Nanobody variants against a murein L,D-transpeptidase from Okeania

The nanobody covers a patch of β-strands and adjoining loops on a murein L,D-transpeptidase from an unclassified Okeania. The strands present several hydrophobic side chains, and the patch also takes in acidic residues and the N-terminus of the sequence, which may be one domain of the protein. All structures and binding outcomes described here come from computation, and none is measured.

Target sequence: MKTFLLLTNTGKLDYTGCNILKLEYVKDSEPVDSIHCCSGAPGRQFFRKGCDSWARSLEPLPEGQWYVDDIVWAGDTDVFDAYQIWSSGIGPVTIPLEYVGPEETDRSAIEIHIDWNSRYSPGTAGCIGIYSIEDMKKLVEWLRESDPRDLFVDWELGSCPISAE

Starting nanobody: QVQLVETGGGLVQPGGSLRLSCTASGIFFMVYWMNWVRQAPGKGLEWLSSINPLGSRTTYADSVKGRFTISRDNAKNTLYLQMNSLQPDDTAVYFCARGVFVGGELEPDNWGQGTQVTVSS

Here is the predicted structure of the unmutated complex.
């Protein structure tokens, strides 16, 4: 695994009260680029492990290893067009994420998308929200350049207690 | 919470060998560069060696090159330092440290408590 994405918490807040997160593009073991993003809703900025995180919490996606799935375009093209959005208001692109581990989690339907409504409905329900089209274009370029399939979300939490077998 | 715990220090005669271990918890060990650093009595910190996440790239200070070998076992979240041909001036507290990049330079940011290595006849 020479190329991956790493998500960490900067420790700073944006103007809405969401933690500013840093998504780094790591090639050949070195960070070569990064963008800022958010996850979860304002007032719900509680960073958890998969074992402590559950659906509908509105909290940031849980710590763990995530699989980065194929880019999904709302239209039939691979070009950014702000009018090509799904009925949910998301688009023109999403990158689905699948939790790999090491814990179990109830969180599902997590993806990376542009946060179009940051002024009126800041934050996300748990997805990684990209603040701008420019930053989403950078992310798409990273995915196309080296196809990183691993995302590590590191909130620097301890392990969950080992459950009985 | 990041924890780094060094073990394997002790008293050894000149020319001897020791193997230090550093066990990490509270991080995804496999995604970080790791470092060994030492502090001799009355001296400042001296960087010794760094290793990349995959273990495919290693670097050494001139003072230890050829005598010390850094390695890692990502399955065990453990960093190692094999020290051979030890001399009295290798006497120090040895620390492992997580590396982060600041302005394009690899810098230690989290430290263990250290393990004492004493080389004396």

Residues are numbered sequentially along each chain, without an antibody numbering scheme. In the starting model, the binder's CDR1 lies against target F4, L6, F152 and D154. CDR2 meets target M1, K2, S29 and E30, while CDR3 reaches target P31 and E156. Mutations are always in the binder. Each step is made on the baseline, the best design so far, and compared with it.

Step 1. F28I/W33F is expected to leave affinity about the same. Binder I28 keeps the contacts of F28 with target F152 and D154, including a backbone hydrogen bond to D154, but no longer reaches target E63, G64 or P102. Binder F33 rests against target E30 and lacks the indole NH with which W33 can bond to the backbone of target S29. Binder N52 also loses its hydrogen bond to that serine. Neither mutation is kept.

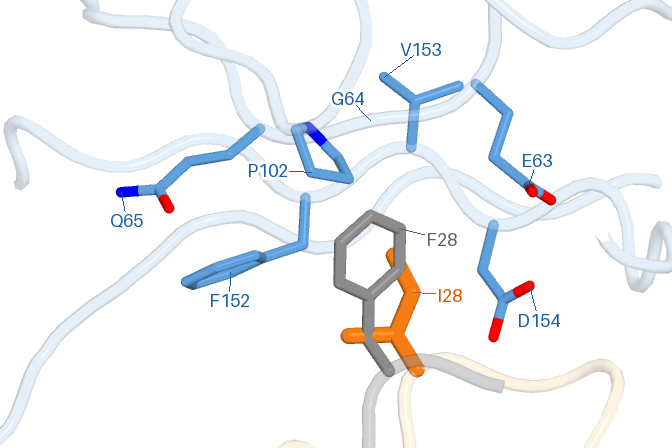
F28I near target E63, G64, P102, F152 and D154, with the old side chain in gray, the new one in orange and target residues in blue. Dashes in these pictures mark polar contacts in a single prediction; the text counts only contacts that most of the models share.

Step 2. The pair N52L/F101L is expected to reduce affinity. In the baseline, binder N52 hydrogen-bonds to target S29 and binder F101 lies against target P31. The variant cannot be placed reliably, so the cause is an inference: leucine cannot make the asparagine's bond, and it offers the proline no flat ring. Either loss could be responsible, and the baseline stays.

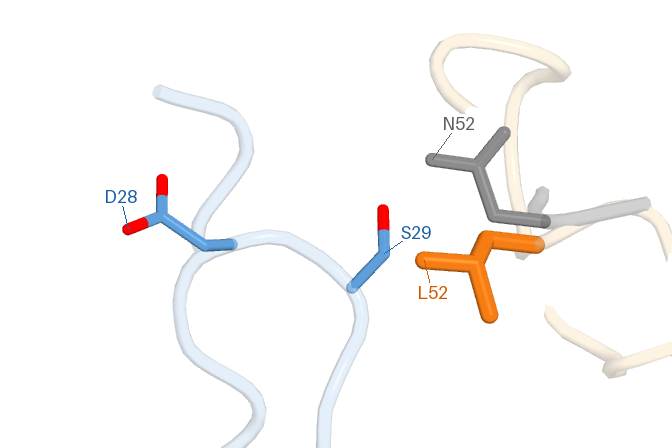
N52L beside target D28 and S29.

Step 3. With F28T/M30Y, affinity is expected to fall sharply. Binder F28 and M30 both touch target F152 in the baseline, and the variant has no dependable binding geometry. Threonine may supply too little nonpolar surface, or tyrosine may be too bulky to replace a flexible methionine. Both are discarded.

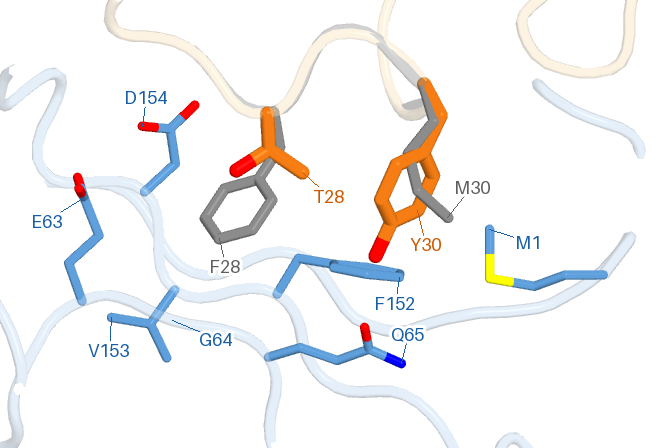
F28T/M30Y laid onto the baseline pose, near target M1, G64, F152 and D154.

Step 4. F101Y alone is expected to reduce affinity and is not kept. It adds only a hydroxyl to the ring that meets target P31. That group may be awkward to accommodate or costly to remove from water, but the modelled complex is too uncertain to say.

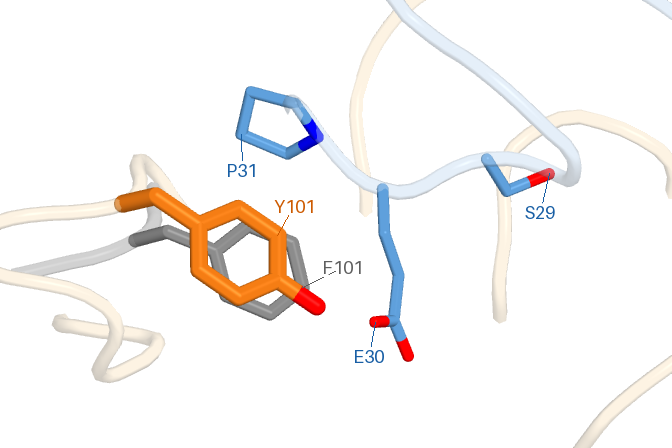
F101Y beside target S29, E30 and P31.

Step 5. Y32K is expected to reduce affinity greatly. Binder Y32 hydrogen-bonds to target D154, and although a lysine could in principle pair with that aspartate, no convincing complex emerges. The site may need the shape of the ring and the placement of its hydroxyl more than a positive charge. Tyrosine stays.

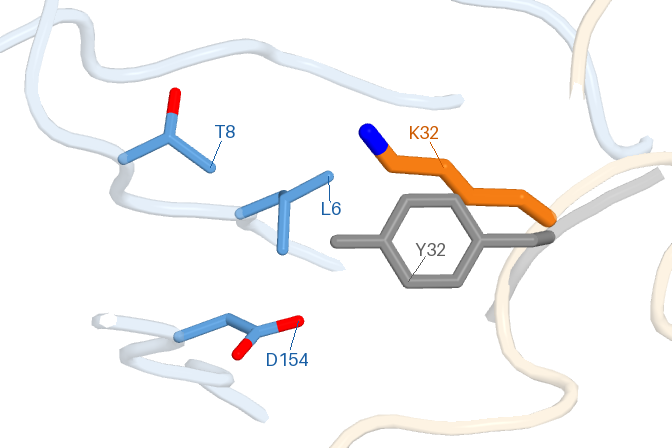
Y32K superimposed on the baseline pose, with target L6, T8 and D154.

Step 6. A large reduction in affinity is expected from L106E, which is dropped. Binder L106 has no persistent contact with the target and the variant's placement is uncertain, so contacts do not explain the result. One possibility is that the leucine helps hold CDR3 in shape.

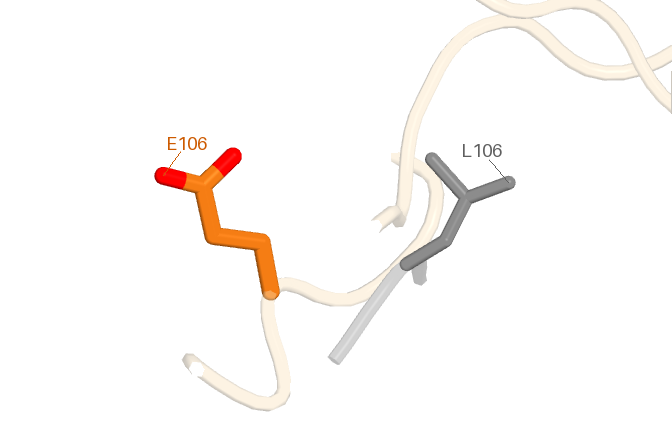
L106E laid onto the baseline pose, with no target residue close enough to draw.

Step 7. Y32E/W33D is expected to reduce affinity severely. The two binder aromatics normally hydrogen-bond to target D154 and the backbone of target S29, respectively. The variant gives no trustworthy structure, but its carboxylates cannot donate such bonds and may be repelled by target D154 and E30. The baseline is unchanged.

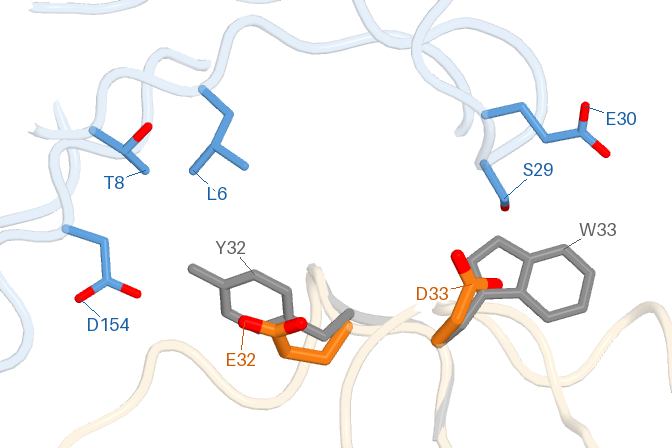
Y32E/W33D overlaid on the baseline pose, with target L6, T8, S29, E30 and D154.

Step 8. I27V is expected to make little difference to affinity. Both side chains only graze target D154, which may be why removing a carbon matters so little. The backbone hydrogen bond from binder F28 to target D154 disappears without an evident net cost. The baseline retains I27.

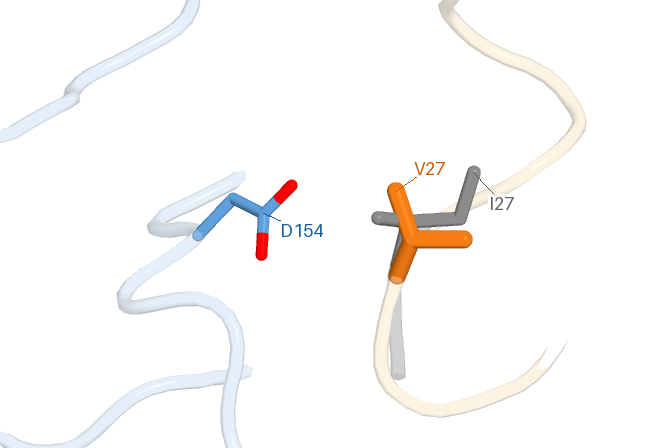
I27V next to target D154.

Step 9. F28I on its own is expected to enhance affinity and becomes the baseline. Binder I28 gives up target E63, G64 and P102, while keeping its packing on target F152 and D154 and its backbone bond to the latter. A shorter reach does not itself explain the gain, though a compact hydrophobic group may fit with less strain. Comparison with step 1 suggests that W33F cancels this benefit.

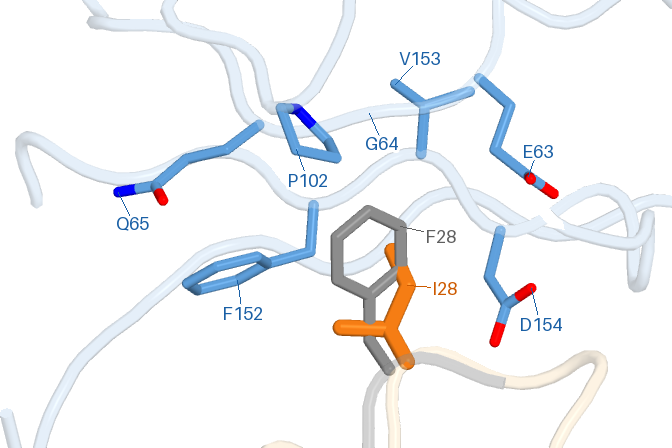
F28I among target E63, G64, P102, F152 and D154.

Step 10. M30D is expected to reduce affinity by a wide margin and is rejected. Binder M30 lies against target F152, whereas the aspartate variant has no reliable pose. A short, charged side chain probably pays heavily to shed water beside that aromatic ring.

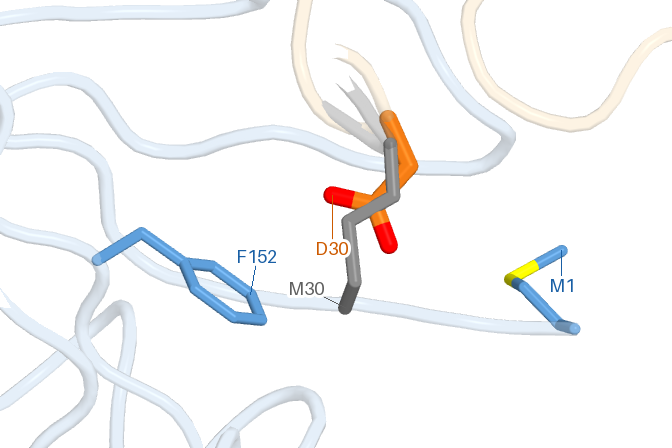
M30D near target M1 and F152.

Step 11. Together, L54E/S56D are expected to enhance affinity, and both join the baseline. Binder L54 touches target M1 and K2, while E54 touches only K2. Position 56 has no stable contact before or after, and binder N52 stops packing against target S29. Added negative charge near the target's lysine and N-terminus is a plausible cause, but no new salt bridge appears in this model and neither mutation is isolated.

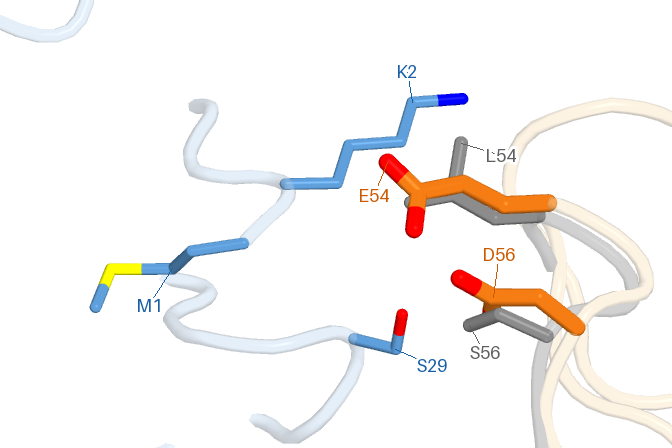
L54E/S56D beside target M1, K2 and S29.

Step 12. For Y32Q/N52Q, the expectation is a steep reduction in affinity. Binder Y32 both bonds to and leans on target D154 in the current baseline, and binder N52 bonds to target S29. The variant's contacts cannot be assigned with confidence. Since glutamine can also form hydrogen bonds, length and shape probably matter at one or both positions. The pair is set aside.

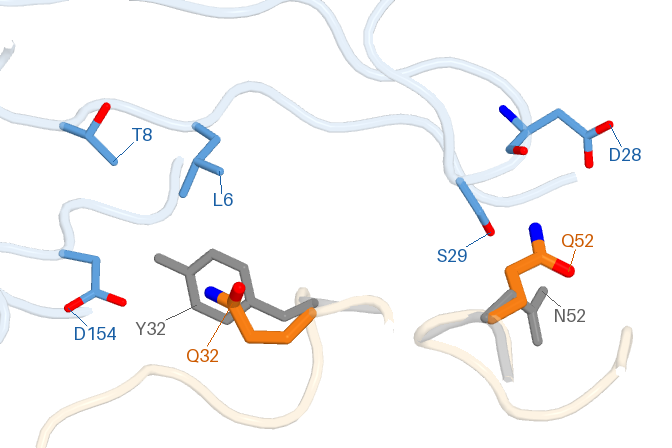
Y32Q/N52Q laid onto the baseline pose, with target L6, T8, D28, S29 and D154.

Step 13. E54L/V102G is expected to reduce affinity strongly. Binder L54 still touches target K2, but without a complementary charge, and binder position 102 makes no lasting contact in either form. Binder W33 and P53 lose their packing on target S29 as N52 regains it, and binder F101 loses contact with target E30. Glycine may loosen CDR3, though its effect cannot be separated from the lost charge. Neither mutation is carried forward.

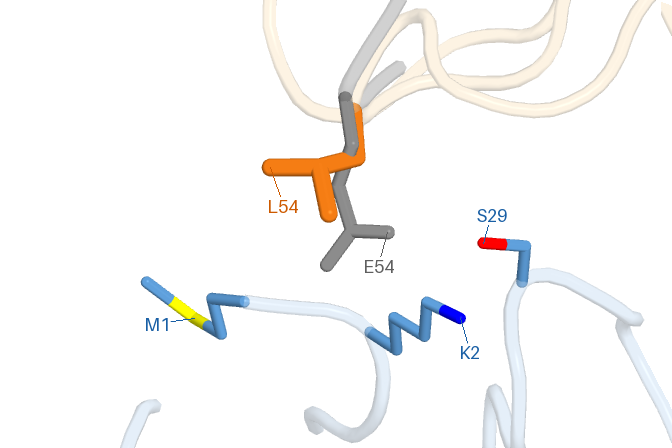
E54L near target M1, K2 and S29.

Step 14. Reduced affinity is expected for E54L/R57K. Binder R57 forms salt bridges with target D28 and E30 and bonds to the D28 backbone, whereas K57 only brushes D28. Binder L54 stays against target K2. Packing on target S29 passes from binder W33 to N52, and binder F101 again loses target E30. Lysine seems unable to reproduce the arginine's spread of interactions, although E54L may share the cost. The baseline holds.

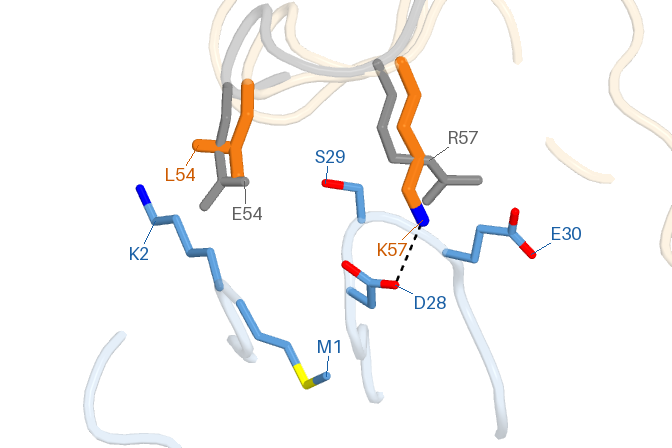
E54L/R57K with target M1, K2, D28, S29 and E30.

Step 15. I27F/W33Y is expected to reduce affinity and is not adopted. Binder position 27 remains peripheral, skimming target D154 and L157 instead of D154 and E156. Binder Y33 lies against target S29 and E30 but lacks the tryptophan's hydrogen bond to the S29 backbone. That loss echoes W33F and is a likely contributor, though I27F may also play a part.

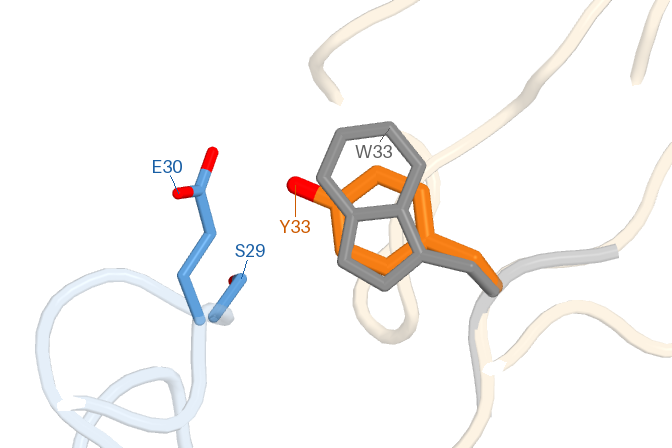
W33Y beside target S29 and E30.

Step 16. M30L/P53N is expected to enhance affinity, and both mutations are kept. Binder L30 preserves the nonpolar contact with target F152, though a backbone hydrogen bond between binder M30 and target K2 is lost. Where binder P53 simply rests on target S29, N53 hydrogen-bonds to it and to the backbone of target M1. Binder E54 also gains contact with M1. The new polar bonds may account for the improvement, but the leucine could contribute too.

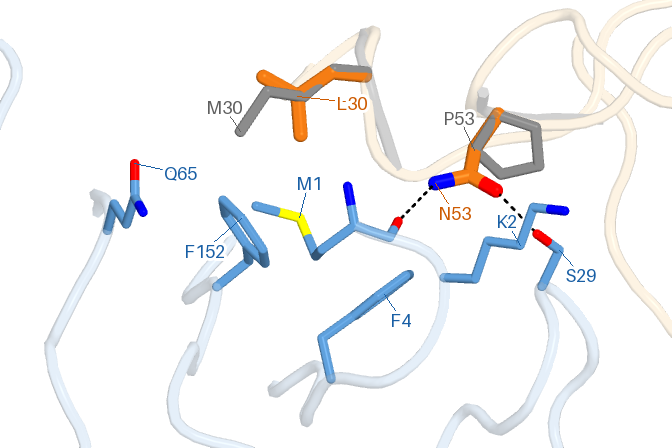
M30L/P53N among target M1, K2, F4, S29 and F152.

The best design overall is the one from step 16: QVQLVETGGGLVQPGGSLRLSCTASGIIFLVYWMNWVRQAPGKGLEWLSSINNEGDRTTYADSVKGRFTISRDNAKNTLYLQMNSLQPDDTAVYFCARGVFVGGELEPDNWGQGTQVTVSS

It carries F28I/M30L/P53N/L54E/S56D and is expected to have much higher affinity than the starting nanobody. Its interface is predicted with confidence, and includes a salt bridge from binder D56 to target K2 and a hydrogen bond from binder E54 to the backbone of target M1.

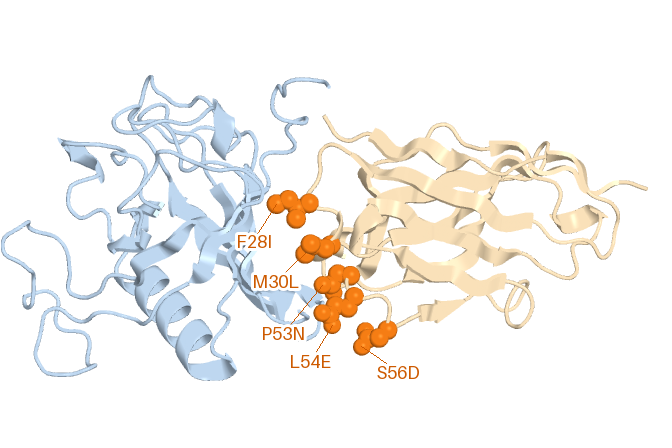
The whole final complex, with the target in pale blue, the binder in pale orange and side chains that differ from the start as orange spheres.

On the target's strands, the predictions favor aliphatic side chains from CDR1. Binder I28, L30 and V31 gather around target F152, and V31 also covers target F4 and L6. Next to them, the preferred residues are aromatics that donate hydrogen bonds: binder Y32 for target D154, and binder W33 for the backbone of target S29.

In CDR2, the favored design is polar and matches local charge. It places asparagines at 52 and 53 by target S29, acids at 54 and 56 by target M1 and K2, and arginine at 57 by target D28 and E30. These preferences come from paired mutations, so individual contributions remain uncertain. In CDR3, phenylalanine is preferred over tyrosine at 101, against target E30 and P31. Binder Q1, V2 and R98 engage target E156 in the model but are never varied.

The predictions argue most directly against aspartate at binder position 30, lysine at 32 and glutamate at 106. With less certainty, they also discourage replacing binder W33, N52 or R57, or putting glycine at 102. A CDR3 residue that makes no steady contact with the target is not necessarily free to change.